# Swap by swap through a minibinder for an Actinomycetes putative ATPase

The target was a putative ATPase from Actinomycetes, possibly a single domain of it.

Target sequence: MAAEVPLRKLEVRGLTSLSHAVLELSSSVTLLVGPNGAGKSNVVDAFEWLGRIIDRQLNDTLVTRGGFAGLLHRPTDPSRTPEAIELEVWGDWKRDVSNGYRVEVAASTDDTGIVRETMLLHDRARYPRPYTTELGAARESRLRAEAEQEAKAAYVLSVVAGCRVFHFDDTSADAPVKRRIDPADNLTLAPDARNLAAVLLRLRSADPTSYRRIVRTVRTVAPYFDDFVLETEGNSIRLRWRERGLDSVFSADNLSDGTLRFVCLAVLLLQDNAPGTIVLDEPELGLHPFAIHQLAALLRRAAKDRRVVAATQSVTLLEQFSVEEVAIVERTGAGTQIQRPDPAALEEWLADYSLGELWEKNLLGGRPRPDDSPRVVS

Starting binder: SKYYQNRFKITAENVDKLMDQLEKYHYELQNAFKKYEDEPDSKEYKELKELIDDIQKVITKGLRKYLQ

Structure prediction before any mutation:
Amino acid sequence: MAAEVPLRKLEVRGLTSLSHAVLELSSSVTLLVGPNGAGKSNVVDAFEWLGRIIDRQLNDTLVTRGGFAGLLHRPTDPSRTPEAIELEVWGDWKRDVSNGYRVEVAASTDDTGIVRETMLLHDRARYPRPYTTELGAARESRLRAEAEQEAKAAYVLSVVAGCRVFHFDDTSADAPVKRRIDPADNLTLAPDARNLAAVLLRLRSADPTSYRRIVRTVRTVAPYFDDFVLETEGNSIRLRWRERGLDSVFSADNLSDGTLRFVCLAVLLLQDNAPGTIVLDEPELGLHPFAIHQLAALLRRAAKDRRVVAATQSVTLLEQFSVEEVAIVERTGAGTQIQRPDPAALEEWLADYSLGELWEKNLLGGRPRPDDSPRVVS
Amino acid sequence: SKYYQNRFKITAENVDKLMDQLEKYHYELQNAFKKYEDEPDSKEYKELKELIDDIQKVITKGLRKYLQ
């Protein structure tokens, strides 16, 4: 399948710490950088909510998250509490045309949710403002059903559905990636990697070039790793592997947590059916420095034909990217804000220091500072 | 470059086989290196570490340039 339309912009209002936040995806890779508590995970959650909404999972998800009231932004002044949560995304320009999607989530009387969906179209060669088409209010999204009947809705859906958030942090004994899975669930890697073995099995025969690239990428961080062992048993498969020079077959439990996470990342970023926009929350966590260098290379490769967003606090990962690829996430009295560093304001510092050095010196504005320290911010 | 391609048979399959051998050699050197881990200031440690790092760079470049 060809890559989906990458996102160029996310705008969020009224969600958790996000009173009003705008993220421009001006580069093919964007690193969201900031301290714990700044709201990086809330930005990632906004992308995840869009996916859940269009999959008609709004109300099921609200139940597990403590209802609508638990998600609504609550400013210091209660009279300024927003009435609804609003999420808006735009896809990349194709020539002079961009498709977008806006959804407003409001409470019903029983703390369940109601959505109002708007399809957006902007032809900037002909019009100064976007054209809007309302889908109206409903308990769950109607975008997918509309896309089955209308080409305009299908273009909008390709933007929103092409954005996926991935979480590979669960490496416990019961982790989804370690379980047996139906080999037929193999088209693309699931957000939690539960179908990792099935995807690998398909790639080995249907796209052996990508398969070999994945294996060699894993070998760079785990030189003892020889190959996956991908044999179905009845109607199931699980992740197994063998060590170079040994006859023994090992399970996923025999990989270190960091290596297992890196395998998931390698498959995601090298598979043939990766999403048009990939969102990762602290993908470097638990990786050794060399594996973080390899992760950076994988992110750059994936970004050649898709959009990549990664929330991170890793100096090692940050050092692999330019200032134009960074978005600073800070929590202020007005809520979480997202700002791009100004390269001109940092020009003198960048002559002598890497981006990672500037972050460590608290010069990018995303880390807590002593009161009288000088700052360079956008 | 047609001349060199015919003489050396540079294809994705040939690069893949060479990468297998290089990765095997790299792993064997890392195993041999383990006996010097307690001597980080020794000449042998420093020289083997540099060789292992250089081979790692070649493997990484080969992966990025020739198998993509």

All structures here were predicted, and every binding outcome was computed from them rather than measured.

## D20I/E23L/L63M

On binder helix 2, D20 formed salt bridges with target R212, R216 and R219, and E23 with R216, R219 and R244. On helix 3, L63 rested against target R213, R216 and T217. In silico, the D20I/E23L/L63M design's affinity fell far below that of the starting binder, the first baseline. No reliable pose emerged. Stripping two acids from an arginine-rich patch was a plausible cause, though the swaps were not separated.

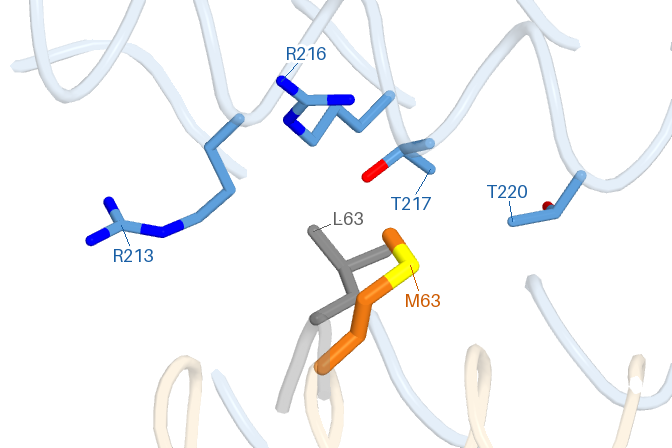
L63M overlaid on the earlier pose, with the old side chain gray, the new one orange and target R213, R216, T217 and T220 blue. The close-ups each come from a single predicted structure, whose polar contacts are dashed; a bond that most other predictions lack is treated as absent in the text.

## D20S/E23D/L67I

This design changed the same two acids, plus helix 3's L67, whose backbone hydrogen-bonded to target R213. Relative to the baseline, the swaps made a poorer predicted binder. Its placement was uncertain. Serine has no charge and aspartate reaches less far than glutamate, so the salt bridges may have suffered.

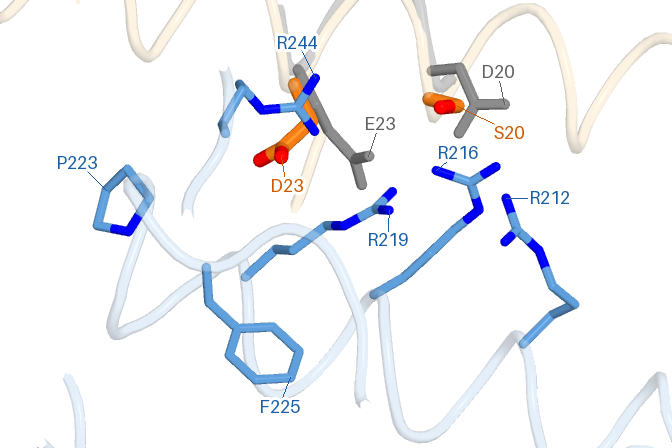
E23D and D20S overlaid on the earlier pose, near target R212, R216, R219 and R244.

## D16N/E23D/K24A

Binder D16 paired with target R212 and R216, E23 bridged its arginines, and K24 only grazed target R244. The D16N/E23D/K24A design was predicted to bind far worse. The model could not place it confidently. Neutralizing one helix 2 acid and shortening another probably spoiled the match to the arginines.

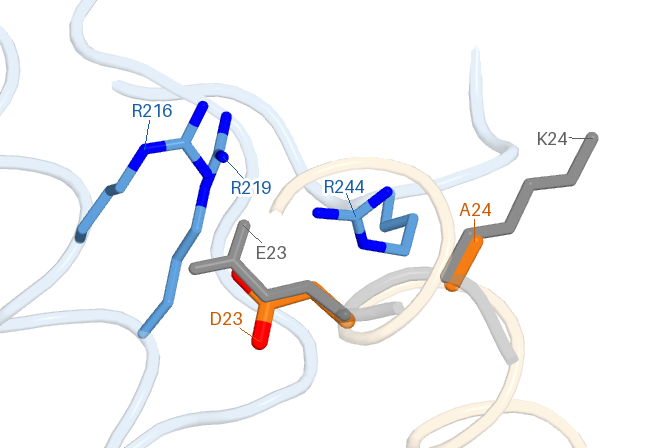
E23D and K24A overlaid on the earlier pose, near target R216, R219 and R244.

## E50A

Binder E50, on helix 3, had no lasting contact with the target. Introducing E50A raised predicted binding greatly, and this design became the baseline.

A50 made no steady contact either, but the interface shifted. Binder H26 now lay against target P223, I59 met T220, and T60 hydrogen-bonded to Q294, while binder Q30 eased off P223. Alanine favors helices and may have steadied the fold, but no direct contact explained the gain.

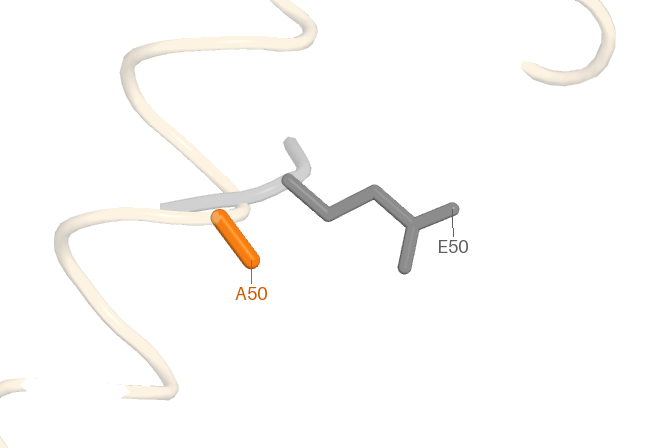
E50A, with no target residue near enough to draw.

## M19L/I59V/L67I

Binder M19 leaned on target R216, and I59 on T220. Binder L67 now nestled among target R213, L270 and R301, its backbone hydrogen-bonding to both arginines. With M19L/I59V/L67I, modelled engagement of the target waned sharply. There was no trustworthy pose. All three swaps stayed hydrophobic, suggesting that length or branching mattered at one or more sites.

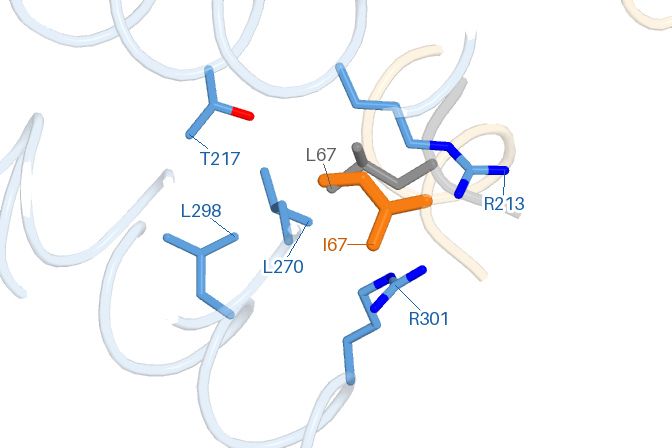
L67I beside target R213, T217, L270, L298 and R301.

## D20T

In the baseline, binder D20 held a salt bridge to target R216. Modelled with the target, the D20T design seemed a much weaker binder. It had no dependable pose. Losing the charge may have been costly because this version of the interface had little other support.

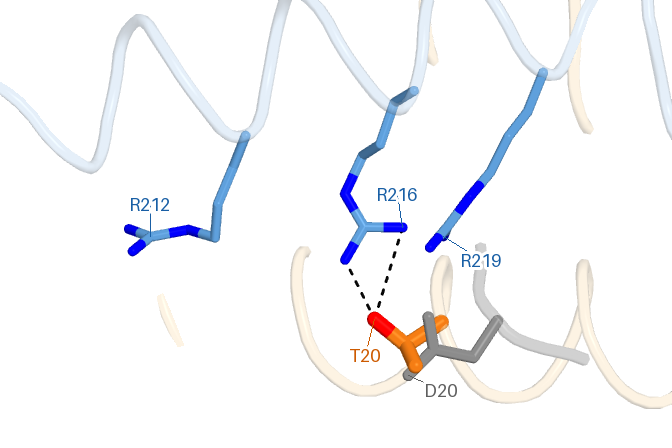
D20T beside target R212, R216 and R219.

## Y27F

Binder Y27, on helix 2, lay against target loop residues P223, Y224 and R244 and hydrogen-bonded to E243. Computed affinity declined steeply with Y27F. The ring kept its packing, but the E243 bond went with the hydroxyl. Binder I59, T60 and Y66 also lost their respective contacts with target T220, Q294 and R213, so the hydroxyl may have helped orient this particular baseline.

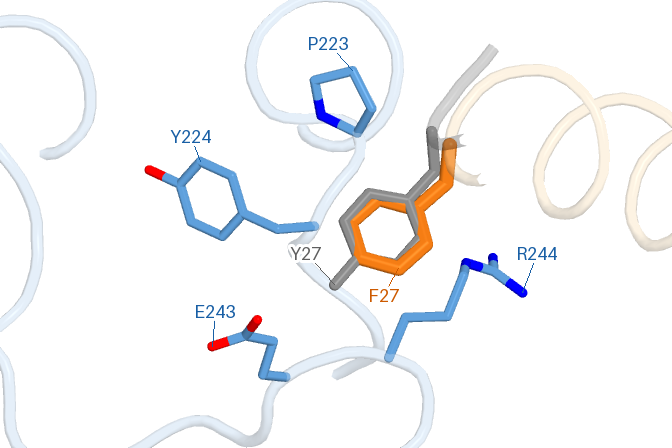
Y27F beside target P223, Y224, E243 and R244.

## D16Y

Binder D16 held target R216 through a salt bridge and a backbone hydrogen bond. D16Y made the design a far poorer predicted binder than the baseline. Its position on the target was unresolved, but a bulky, neutral ring was presumably a poor substitute for an acid beside arginine.

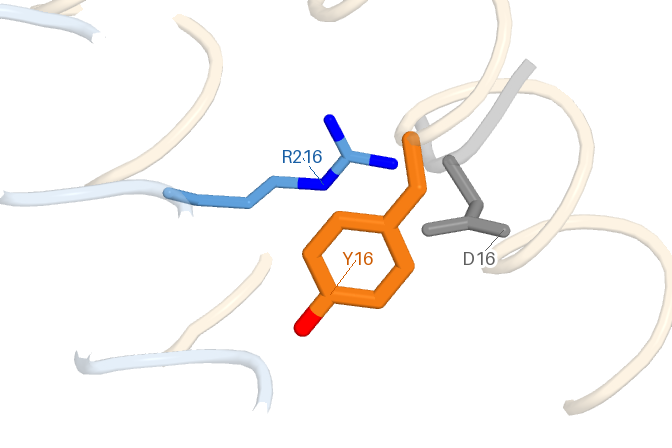
D16Y overlaid on the earlier pose, near target R216.

## K17E/Q30W/R64Q

Binder K17 had no stable target contact, Q30 just brushed target P223, and R64 skimmed H293 and A297. The K17E/Q30W/R64Q design was predicted to bind better, so these swaps joined E50A in the baseline.

W30 covered target P223 and Y224, whereas E17 had no steady partner and Q64 only grazed A297. Tryptophan's broad ring suits proline and tyrosine surfaces, making it a plausible contributor. The other swaps reduced the binder's positive charge, which could also have helped against this basic site.

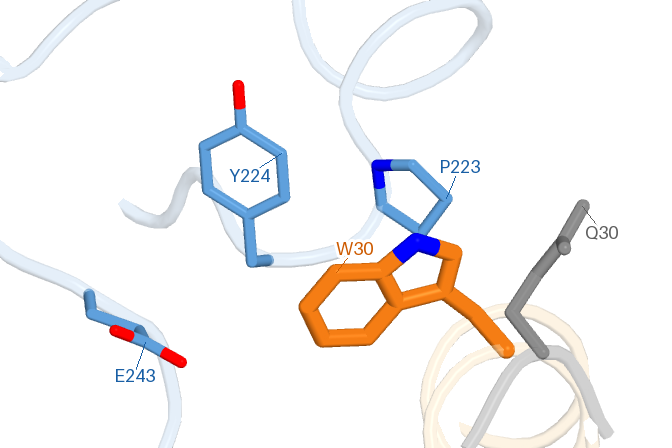
Q30W beside target P223, Y224 and E243.

## Q56E

Binder Q56, on helix 3, rested on target F290. Introducing Q56E left predicted binding about the same, and the swap was not kept. E56 made the same contact, suggesting that its similar shape mattered more than its charge.

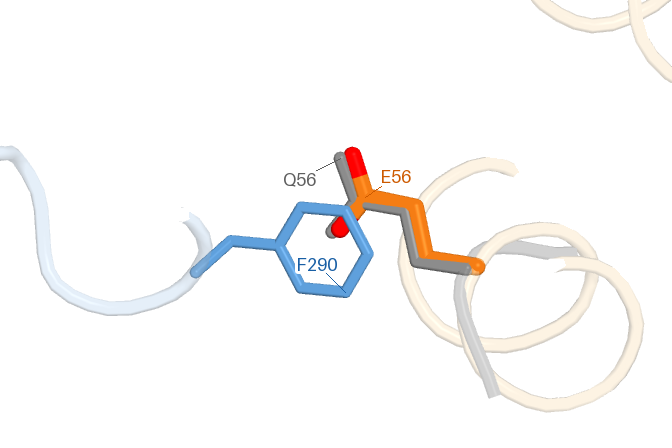
Q56E beside target F290.

## H26W/Q56F/T60S

Binder H26 touched target P223, Q56 touched F290, and T60 hydrogen-bonded to Q294. Modelled engagement persisted essentially unchanged with H26W/Q56F/T60S, so the baseline stood.

W26 reached target T220, P223 and F290 and hydrogen-bonded to the backbone of R219 and T220. F56 met target F290, H293 and Q294, and S60 kept the Q294 bond. Binder I52 and L63 gained packing too, but Y27 lost its bond to target E243. Gains and losses may have cancelled.

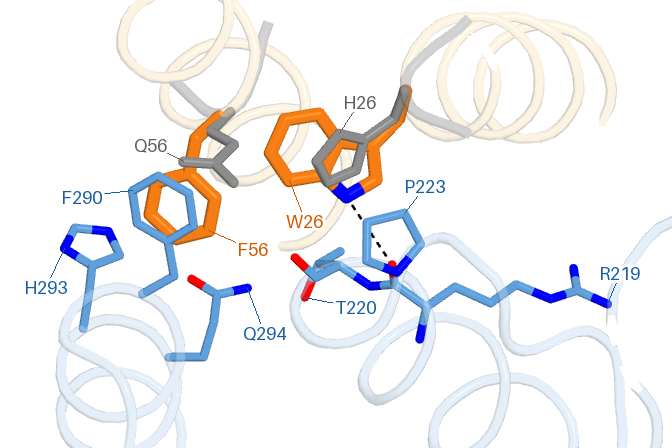
H26W and Q56F among target R219, T220, P223, F290, H293 and Q294.

## Y66R

Binder Y66, on helix 3, lay across target R212, R213 and R216. In the modelled complex, the Y66R design looked much weaker. R66 found no steady partner, probably repelled by those arginines. Binder H26 gained contact with target T220, but E23, I59 and L63 lost packing against target R219, T220 and T217, respectively.

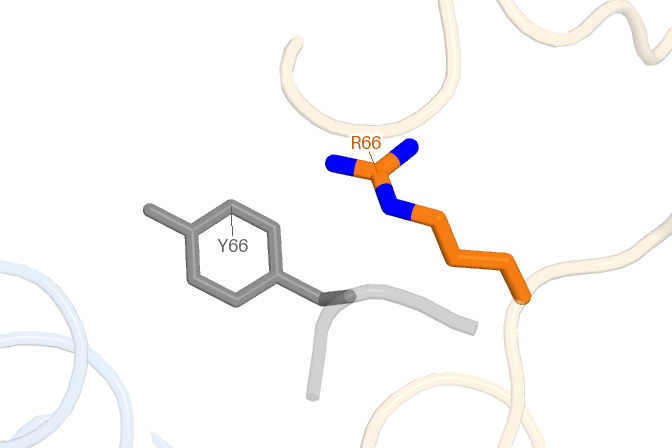
Y66R with the old binder overlaid on the new pose and no target residue near enough to draw.

## N31S/K35L/E39Q

Binder N31 and K35 on helix 2, and E39 in a loop, had no consistent target contacts. In silico, the N31S/K35L/E39Q design's affinity was on par with the baseline, which was retained. The new side chains did not engage the target either, the likely reason so little changed.

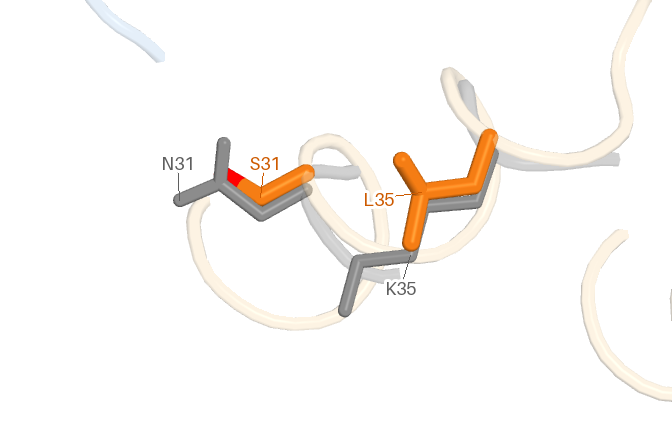
N31S and K35L, with no target residue near enough to draw.

## L18D/D20T/Y27F

On binder helix 2, L18 had no steady target contact, and D20 paired with target R212 and R216. Binder Y27 sat against target P223, Y224 and R244, hydrogen-bonding to E243 and the R244 backbone. The L18D/D20T/Y27F design was predicted to bind better and became the baseline.

T20 hydrogen-bonded to target R216, F27 kept the ring packing, and binder L63 gained contact with T220. D18 had no lasting partner. D20T and Y27F had each been very damaging alone on the earlier baseline, and the contacts did not explain the reversal. Perhaps W30 now secured the target loop while E17 and D18 made up the lost charge, but no design isolated those effects.

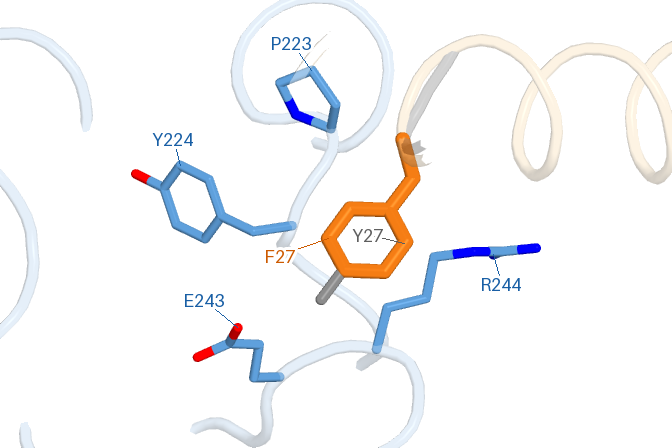
Y27F near target P223, Y224, E243 and R244.

## K17E/L18D/D20T/Y27F/Q30W/E50A/R64Q

The best design carried these seven swaps. Its modelled interface was confident, and its predicted binding was far better than the starting binder's.

Final binder: SKYYQNRFKITAENVDEDMTQLEKYHFELWNAFKKYEDEPDSKEYKELKALIDDIQKVITKGLQKYLQ

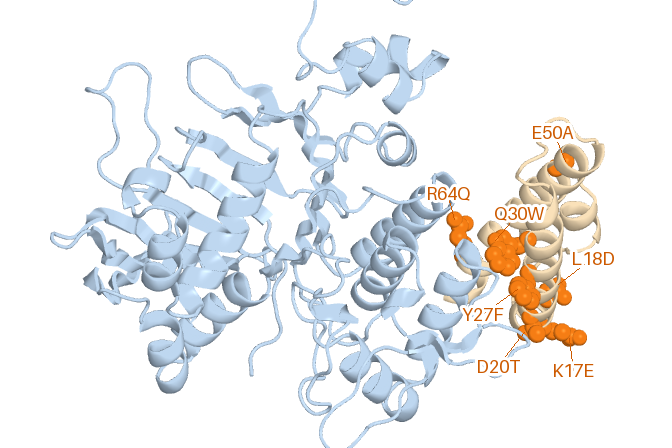
The final complex, with the target pale blue, the binder pale orange and side chains changed from the start shown as orange spheres.

## What the predictions favored

On binder helix 2, the predictions favored acids at 16 and 23 facing target R216 and R219, with M19 alongside. Position 20 took aspartate or, in the final background, a hydrogen-bonding threonine. Aromatic rings at 26, 27 and 30 covered the target loop around P223 and Y224.

On helix 3, the favored design set hydrophobic I59, L63 and L67 against target T220, T217 and L270, a hydroxyl at 60 against Q294, and Y66 against the arginines. Position 56 tolerated several side chains on target F290, and alanine at 50 helped without steady contact.

The predictions argued against arginine at 66, tyrosine at 16, changing several interface acids together, and reshaping 19, 59 and 67 at once. Extra contacts alone did not ensure better predicted binding, and the swaps at 20 and 27 depended on the surrounding sequence.